The starting design is an 83-residue helical minibinder that lies against its target, an antibiotic biosynthesis monooxygenase.

Target sequence: MIKNTENNNGKVVVLFEVTPTAEGKVRYLELAAQLKLLLSDAKGFIRSERFSSLNEEGKLLSLNVWENEEAVEKWRNELHHRTSQSEGRERLFENYRITVASVIREYDDSNRNEAPADSNEYFHNKQADDRP

Starting binder sequence: LSRAYRRAKEAVREVREKGGKATDLDKLRAPDLIADAYRAFPAKSPEDKEELRQAAKRAQESIIGDSFVRDQEEFLAVAERLS

The predicted pose of the binder on its target:
């Protein structure tokens, strides 16, 4: 089996959408803060950020980026342990969704190595035409 | 000190100023940013990093009352001393 050197790897995004219950909200926030600190020391963790939904009041999204799926599974086991210790999940969450996704490619305004070629061409032309 | 540290400091100040009027998002913001500040801190030794970790842990252990803000302010002071 031949490894593709461009097809690296294993970087994984975990999206956690959650609406806490009214009575569980404070305890959810306490748990979330404790888990955020543990996450900072978790092996394979890259970055995370939390967002508030514009259209669904009280809904939160946690975006978490990991080096590989093994790291995610170790973290998932720790999370399960912590939530089982604090209170039943039904008391904390009105609803939730977890999405685990492989990163196909990643780029931004500075690091364009994985940007599509036509997007790079457009970006250069857009800068040149940035006058009315 | 890092941008994460400066944001944590501002968030802690806002929680202190609001006192009992701090919202749920206010209560989450400061400890979230403290965790970011801890992670971003360029500790000079493992001992310094562990000391900062314990200060961050204390700041995370309660989201109520004056001890909560005090522990967050202690985290900031430890980070400044170790920097």
């Amino acid at each position: 089996m031949i490894k593709n050197t461009e097809n690296n790897n294993g970087k994984v995004v975990v999206l956690f959408e959650v609406t806490p219950t009214a009575e569980g909200k404070v305890r959810y926030l306490e748990l979330a803060a404790q888990l955020k600190l543990l996450l900072s020391d978790a092996k394979g963790f890259i970055r995370s950020e939390r967002f508030s939904s514009l259209n669904e009041e009280g809904k939160l999204l946690s975006l978490n980026v990991w080096e590989n799926e093994e790291a995610v599974e170790k973290w998932r086991n720790e999370l399960h342990h912590r939530t089982s210790q604090s209170e039943g999940r039904e008391r904390l969450f009105e609803n939730y969704r977890i999405t685990v996704a492989s990163v196909i490619r990643e780029y931004d305004d500075s690091n364009r190595n994985e940007a599509p070629a036509d997007s790079n061409e457009y970006f250069h032309n857009k800068q040149a035409d940035d006058r009315p | 000190l890092s941008r994460a540290y400066r944001r944590a400091k501002e968030a802690v100040r806002e929680v202190r100023e609001k006192g009992g009027k701090a919202t749920d998002l206010d209560k989450l913001r400061a400890p979230d940013l403290i965790a970011d500040a801890y992670r971003a801190f360029p500790a000079k030794s493992p001992e310094d990093k562990e000391e900062l970790r314990q200060a961050a842990k204390r700041a995370q252990e309660s989201i109520i009352g004056d001890s909560f803000v005090r522990d967050q302010e202690e985290f900031l002071a430890v980070a400044e001393r170790l920097s």

The binder's second helix makes most of the contact. Its D24, D32 and D36 form salt bridges with target K25, K36 and R50, while its L28, A35, Y38 and R39 rest along a stretch running from target L29 to I46. From the third helix, binder A56, Q60 and I63 meet target L37, A33 and E30.

All structures and changes in binding described here are computed, not measured. Each mutant carries one replacement in the binder and is compared with the current lead, initially the starting design.

Is R39Y deleterious to binding of the target? Yes, it is predicted to be. The arginine, on the second helix, lies against target S40 and F45 and hydrogen-bonds to the backbone of F45 and I46. Tyrosine keeps these interactions and also leans on I46, so the contacts do not explain the loss. Arginine's charge or flexibility may matter.

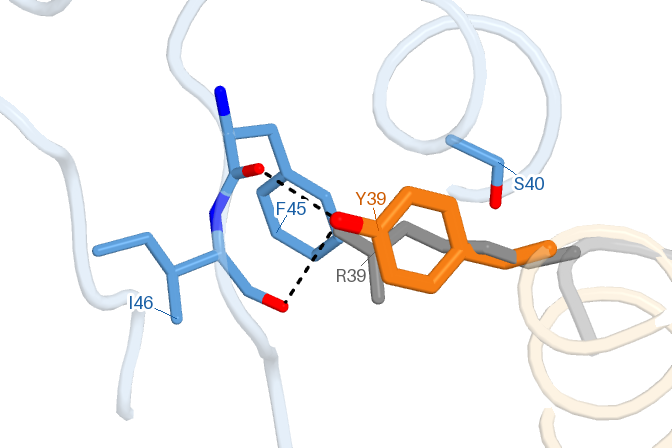
R39Y is shown beside target S40, F45 and I46, with the old side chain in gray, the new one in orange and target residues in blue. Here and below, any dashes link polar atoms that lie close in one sampled model; the text follows the consensus of the predictions, so the two can differ.

If the L28D mutant were made, would it lose its grip on the target? No, the modelled grip stays about the same. This second-helix leucine nestles against target L29 and R50, whereas aspartate makes only a backbone hydrogen bond to R50. Elsewhere, binder I64 reaches target L29, but binder D36 loses its salt bridge and Q60 leaves target L37. Gains and losses may roughly cancel, and the leucine stays.

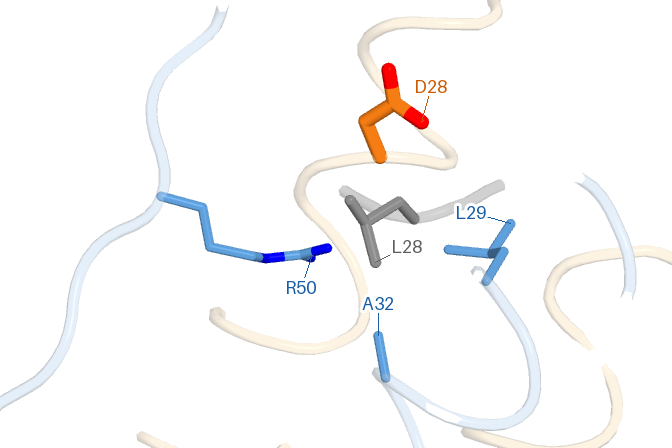
L28D is shown with target L29, A32 and R50.

Is A56V an upgrade? No, it is a predicted downgrade. Alanine and valine both touch target L37 from the third helix, so the extra bulk finds no new partner, and the salt bridge from binder D32 to target K36 disappears. The branched valine may sit less comfortably in this helix.

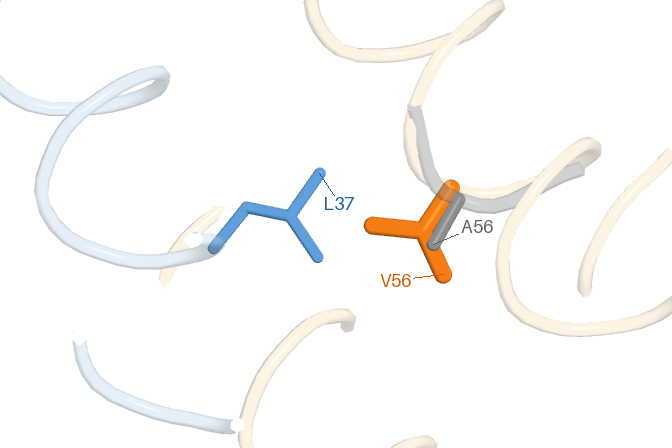
A56V is shown next to target L37.

Does E61Q harm binding? No, it is computed to be about neutral. The third-helix glutamate only grazes target Q34, and glutamine grazes Q34 and E30. Charge seems to matter little at this fringe position, and the current lead is unchanged.

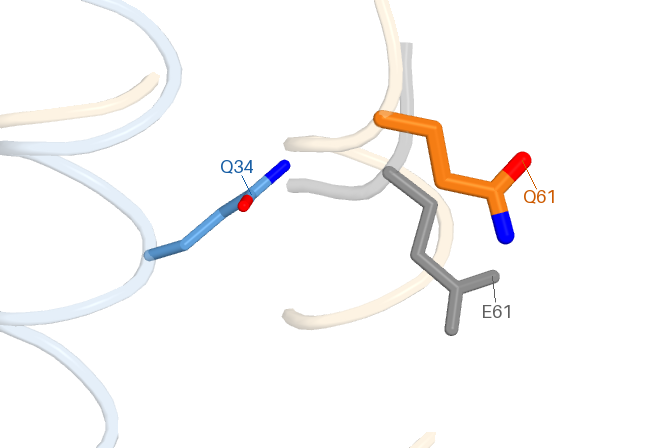
E61Q is shown near target Q34.

Would A35K loosen the binder's hold? Yes, the predicted hold is far weaker. The alanine, in the middle of the second helix, tucks against target K36 and L37. With lysine there, no reliable bound arrangement emerges. A long, positive side chain plausibly lacks room and sits badly beside the target's own lysine.

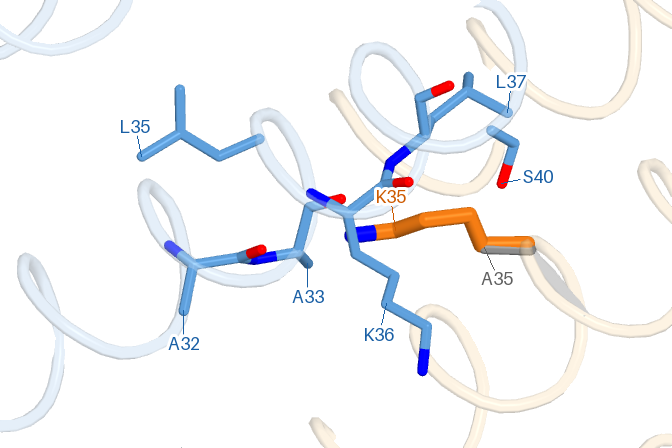
A35K, laid onto the earlier design's pose, is shown with target A32, A33, L35, K36, L37 and S40.

Is Q60M a step up? Yes, the prediction improves, and this mutant becomes the current lead. From the third helix, methionine covers the same target residues as glutamine, A33 and L37. Both are nonpolar, so a flexible hydrophobic side chain probably suits them better than an amide. The salt bridge from binder D32 to target K36 is lost here too, which suggests it is dispensable.

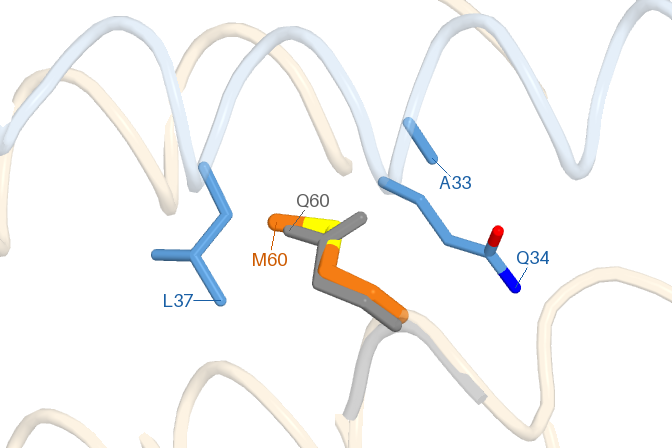
Q60M is shown with target A33, Q34 and L37.

Is A35V detrimental to binding? Yes, severely so in the prediction. In the current lead, this alanine touches target K36 and makes a backbone hydrogen bond to target S40. Valine, like lysine, leaves the complex without a dependable pose. Since valine is uncharged and only modestly larger, lack of space is the likelier common cause.

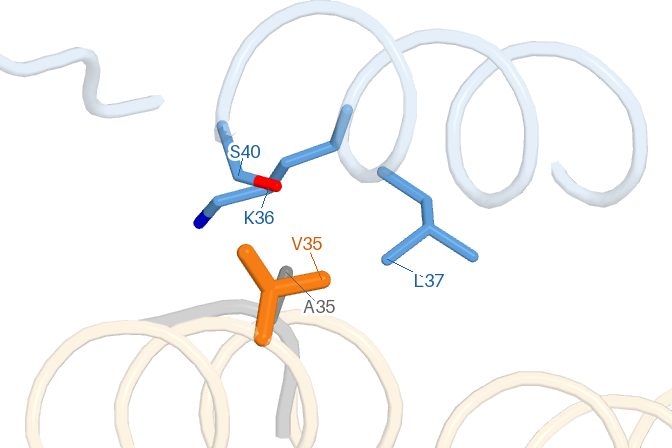
A35V is shown with target K36, L37 and S40.

With I64V, would the binder's grip slip? No, the computed grip is much the same. The third-helix isoleucine rests on target V26, which the shorter valine hardly reaches. That contact appears to contribute little, and isoleucine is retained.

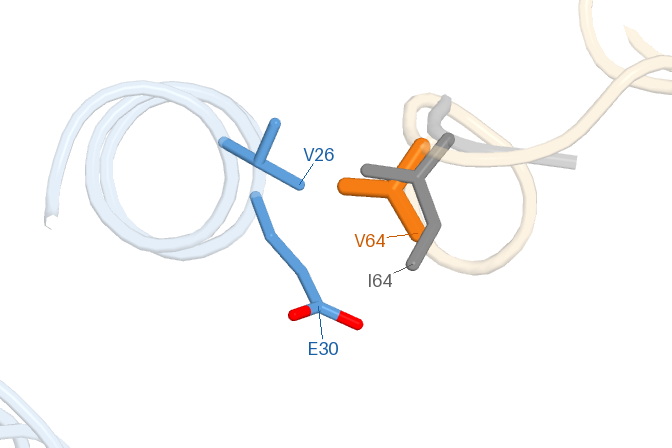
I64V is shown near target V26 and E30.

Is D32N an improvement? No, it is a large predicted setback. The second-helix aspartate lies against target K36 and forms a salt bridge with target R50, while neutral asparagine touches A33 instead. The whole binder shifts: its D24, I63 and I64 lose contacts with target L29, E30 and V26, and its F68 and F75 settle on target Q34, with F75 also on L35. The charge pairing with R50 probably holds the binder in register.

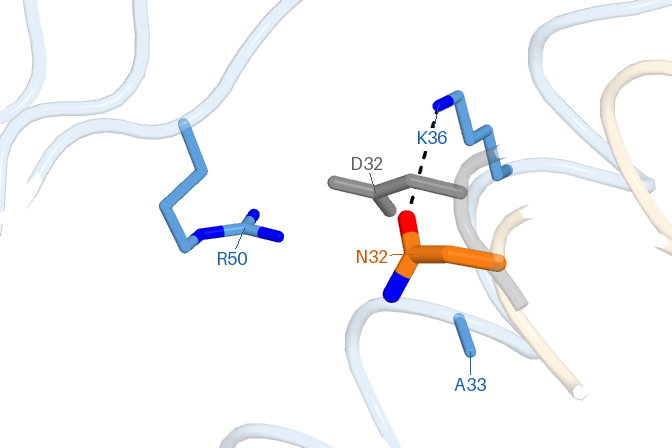
D32N is shown with target A33, K36 and R50.

Is D26E damaging to binding? No, its modelled effect is neutral. Although this position is on the second helix, neither aspartate nor the longer glutamate keeps up any contact with the target. The charge is also conserved, and the current lead stands.

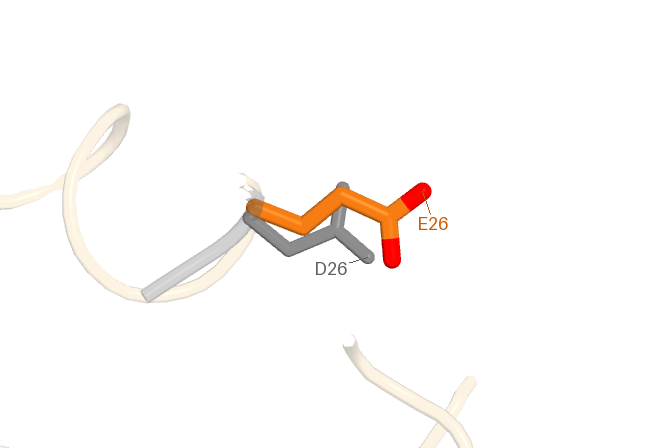
D26E is shown alone, with no target residue close enough to draw.

Would the R39L mutant hold the target less firmly? Yes, far less firmly, by prediction. Leucine touches target K36 and S40 but gives up arginine's contact with F45 and its hydrogen bonds to the backbone of F45 and I46. Binder Y38 also lets go of target D41, and binder D24 of target L29. Reach and hydrogen bonding seem important here, though the tyrosine mutant suggests they are not enough by themselves.

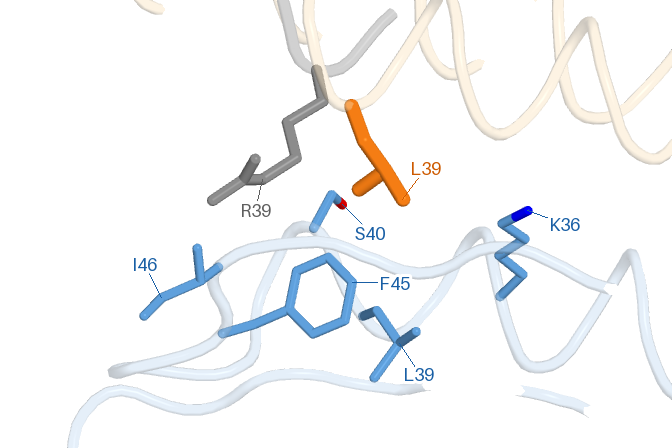
R39L is shown with target K36, L39, S40, F45 and I46.

Is L28D an upgrade now that the current lead carries M60? No, it is a steep predicted downgrade. Leucine still lies against target L29 and R50, but this time aspartate yields no trustworthy pose. Perhaps the compensating adjustments seen earlier are unavailable alongside methionine, though the contacts cannot establish this. A replacement tolerated in one design need not be tolerated in a close relative.

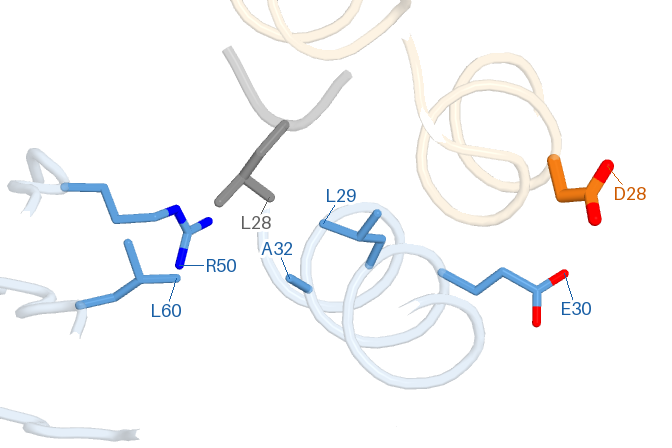
L28D, laid onto the earlier design's pose, is shown with target L29, E30, A32, R50 and L60.

Is V15L deleterious to binding? No, it is predicted to be advantageous, and it joins M60 in the current lead. Neither residue at this first-helix position stays in touch with the target, so the contacts offer no explanation. Leucine favors helices more than valine does and might steady the binder's own fold.

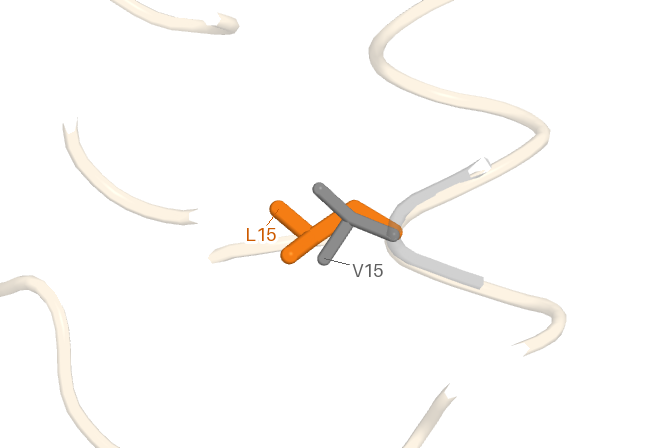
V15L is shown alone, with no target residue close enough to draw.

If A35W were made, would the grip weaken? Yes, the modelled grip loosens greatly. Tryptophan presses on target K36 and S40, without alanine's backbone hydrogen bond to S40. Binder R53 gains a salt bridge with target D41, and other contacts appear, but binder D36 loses its bridge to target K36, Y38 leaves target L37 and D24 leaves target L29. The large ring seems to push its neighbors out of place.

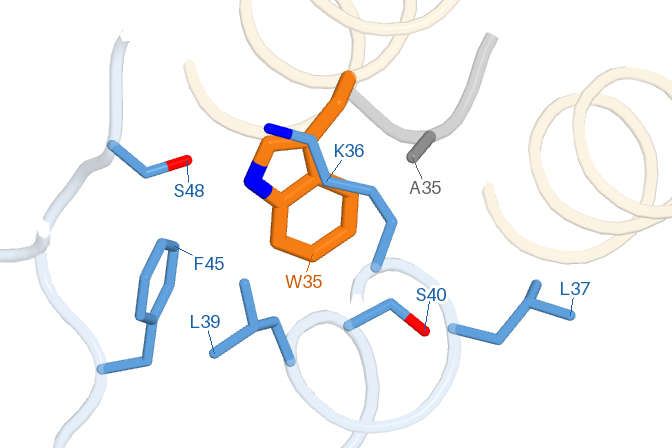
A35W is shown with target K36, L37, L39, S40, F45 and S48.

Is P31A a change for the better? Yes, it is a computed upgrade and is carried into the current lead. The second-helix proline touches target A33, whereas alanine has no lasting target contact. The third helix resettles: binder K57 takes over from A56 on target L37, and I64 takes over from I63 on target L29 and E30. Removing the rigid proline may let the helices seat more comfortably.

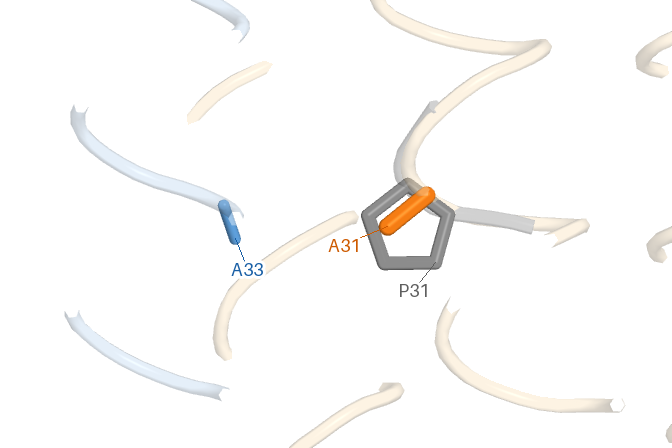
P31A is shown beside target A33.

Does A35F impair binding? Yes, it is expected to do so heavily. Where alanine touches only target K36, phenylalanine also reaches L39, S40 and F45. As with tryptophan, binder R53 pairs with target D41 while binder D36 loses its salt bridge and Y38 leaves target L37. Binder D32 now bridges to target K36, but the added contacts apparently cannot make up for crowding.

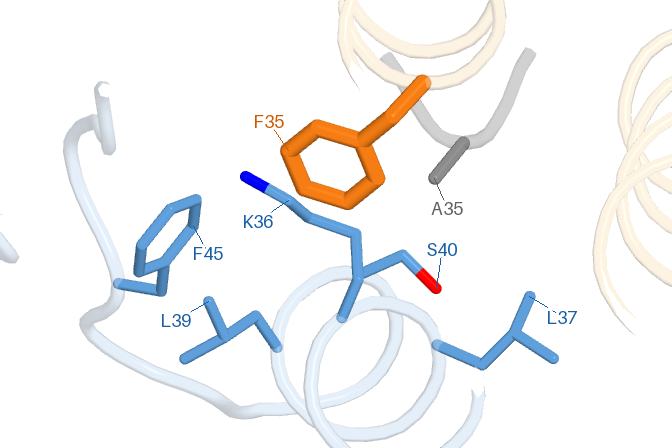
A35F is shown with target K36, L37, L39, S40 and F45.

Would L28Y cost the binder its grip? Yes, the predicted grip is much looser. Tyrosine keeps leucine's contact with target L29 and reaches the target's Y28 and L60, but no longer rests on R50. Binder K27 moves onto target L29 as binder D24 comes off it. The ring may be too bulky for a spot that leucine fits well.

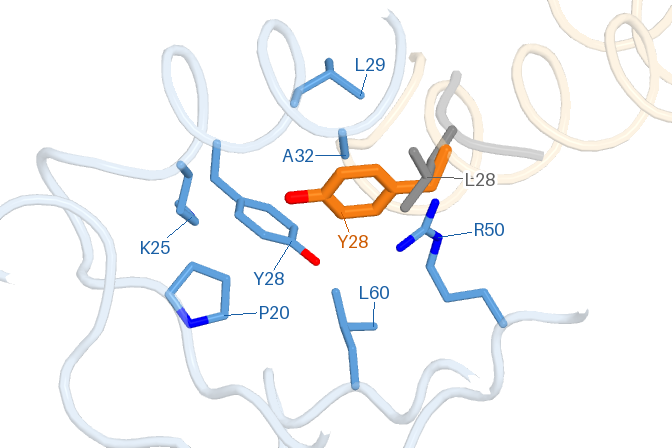
L28Y is shown with target P20, K25, Y28, L29, A32, R50 and L60.

The best design overall combines Q60M, V15L and P31A. It is predicted to bind far better than the starting design, and its interface is modelled with confidence.

Final binder sequence: LSRAYRRAKEAVRELREKGGKATDLDKLRAADLIADAYRAFPAKSPEDKEELRQAAKRAMESIIGDSFVRDQEEFLAVAERLS

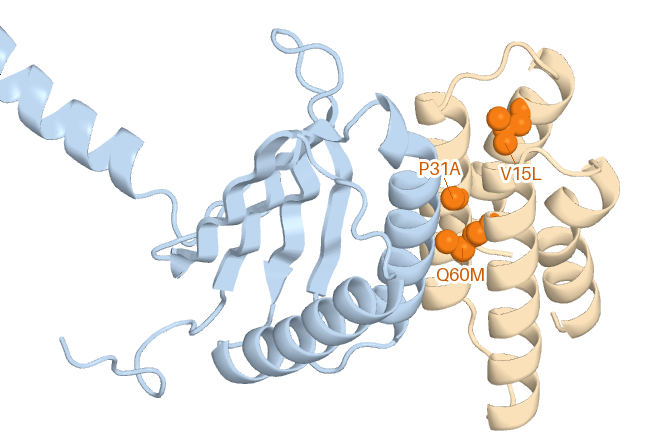
The whole final complex is shown with the target in pale blue, the binder in pale orange and the side chains that differ from the start as orange spheres.

For this target, the predictions favor a binder whose second helix carries the interface with closely fitted side chains. They call for leucine at 28 against target L29 and R50, a negative charge at 32 to pair with R50, a small alanine at 35 against target K36, and arginine at 39 to reach the backbone of target F45 and I46. Binder D24, D36 and Y38 complete this face, meeting target K25, K36 and D41 respectively, though none is tested by replacement.

On the third helix, the predictions prefer hydrophobic methionine at 60 over target A33 and L37, with binder R53 and K57 also on L37 and I64 on target L29 and E30. Alanine at 31 and leucine at 15 are favored without steady target contact, while positions 26, 61 and 64 tolerate the conservative changes tried. They argue against enlarging position 35, neutralizing 32, placing tyrosine or leucine at 39, or putting valine at 56. At 28, they disfavor tyrosine and, once M60 is present, aspartate. On this surface, fit appears to count for more than added contact.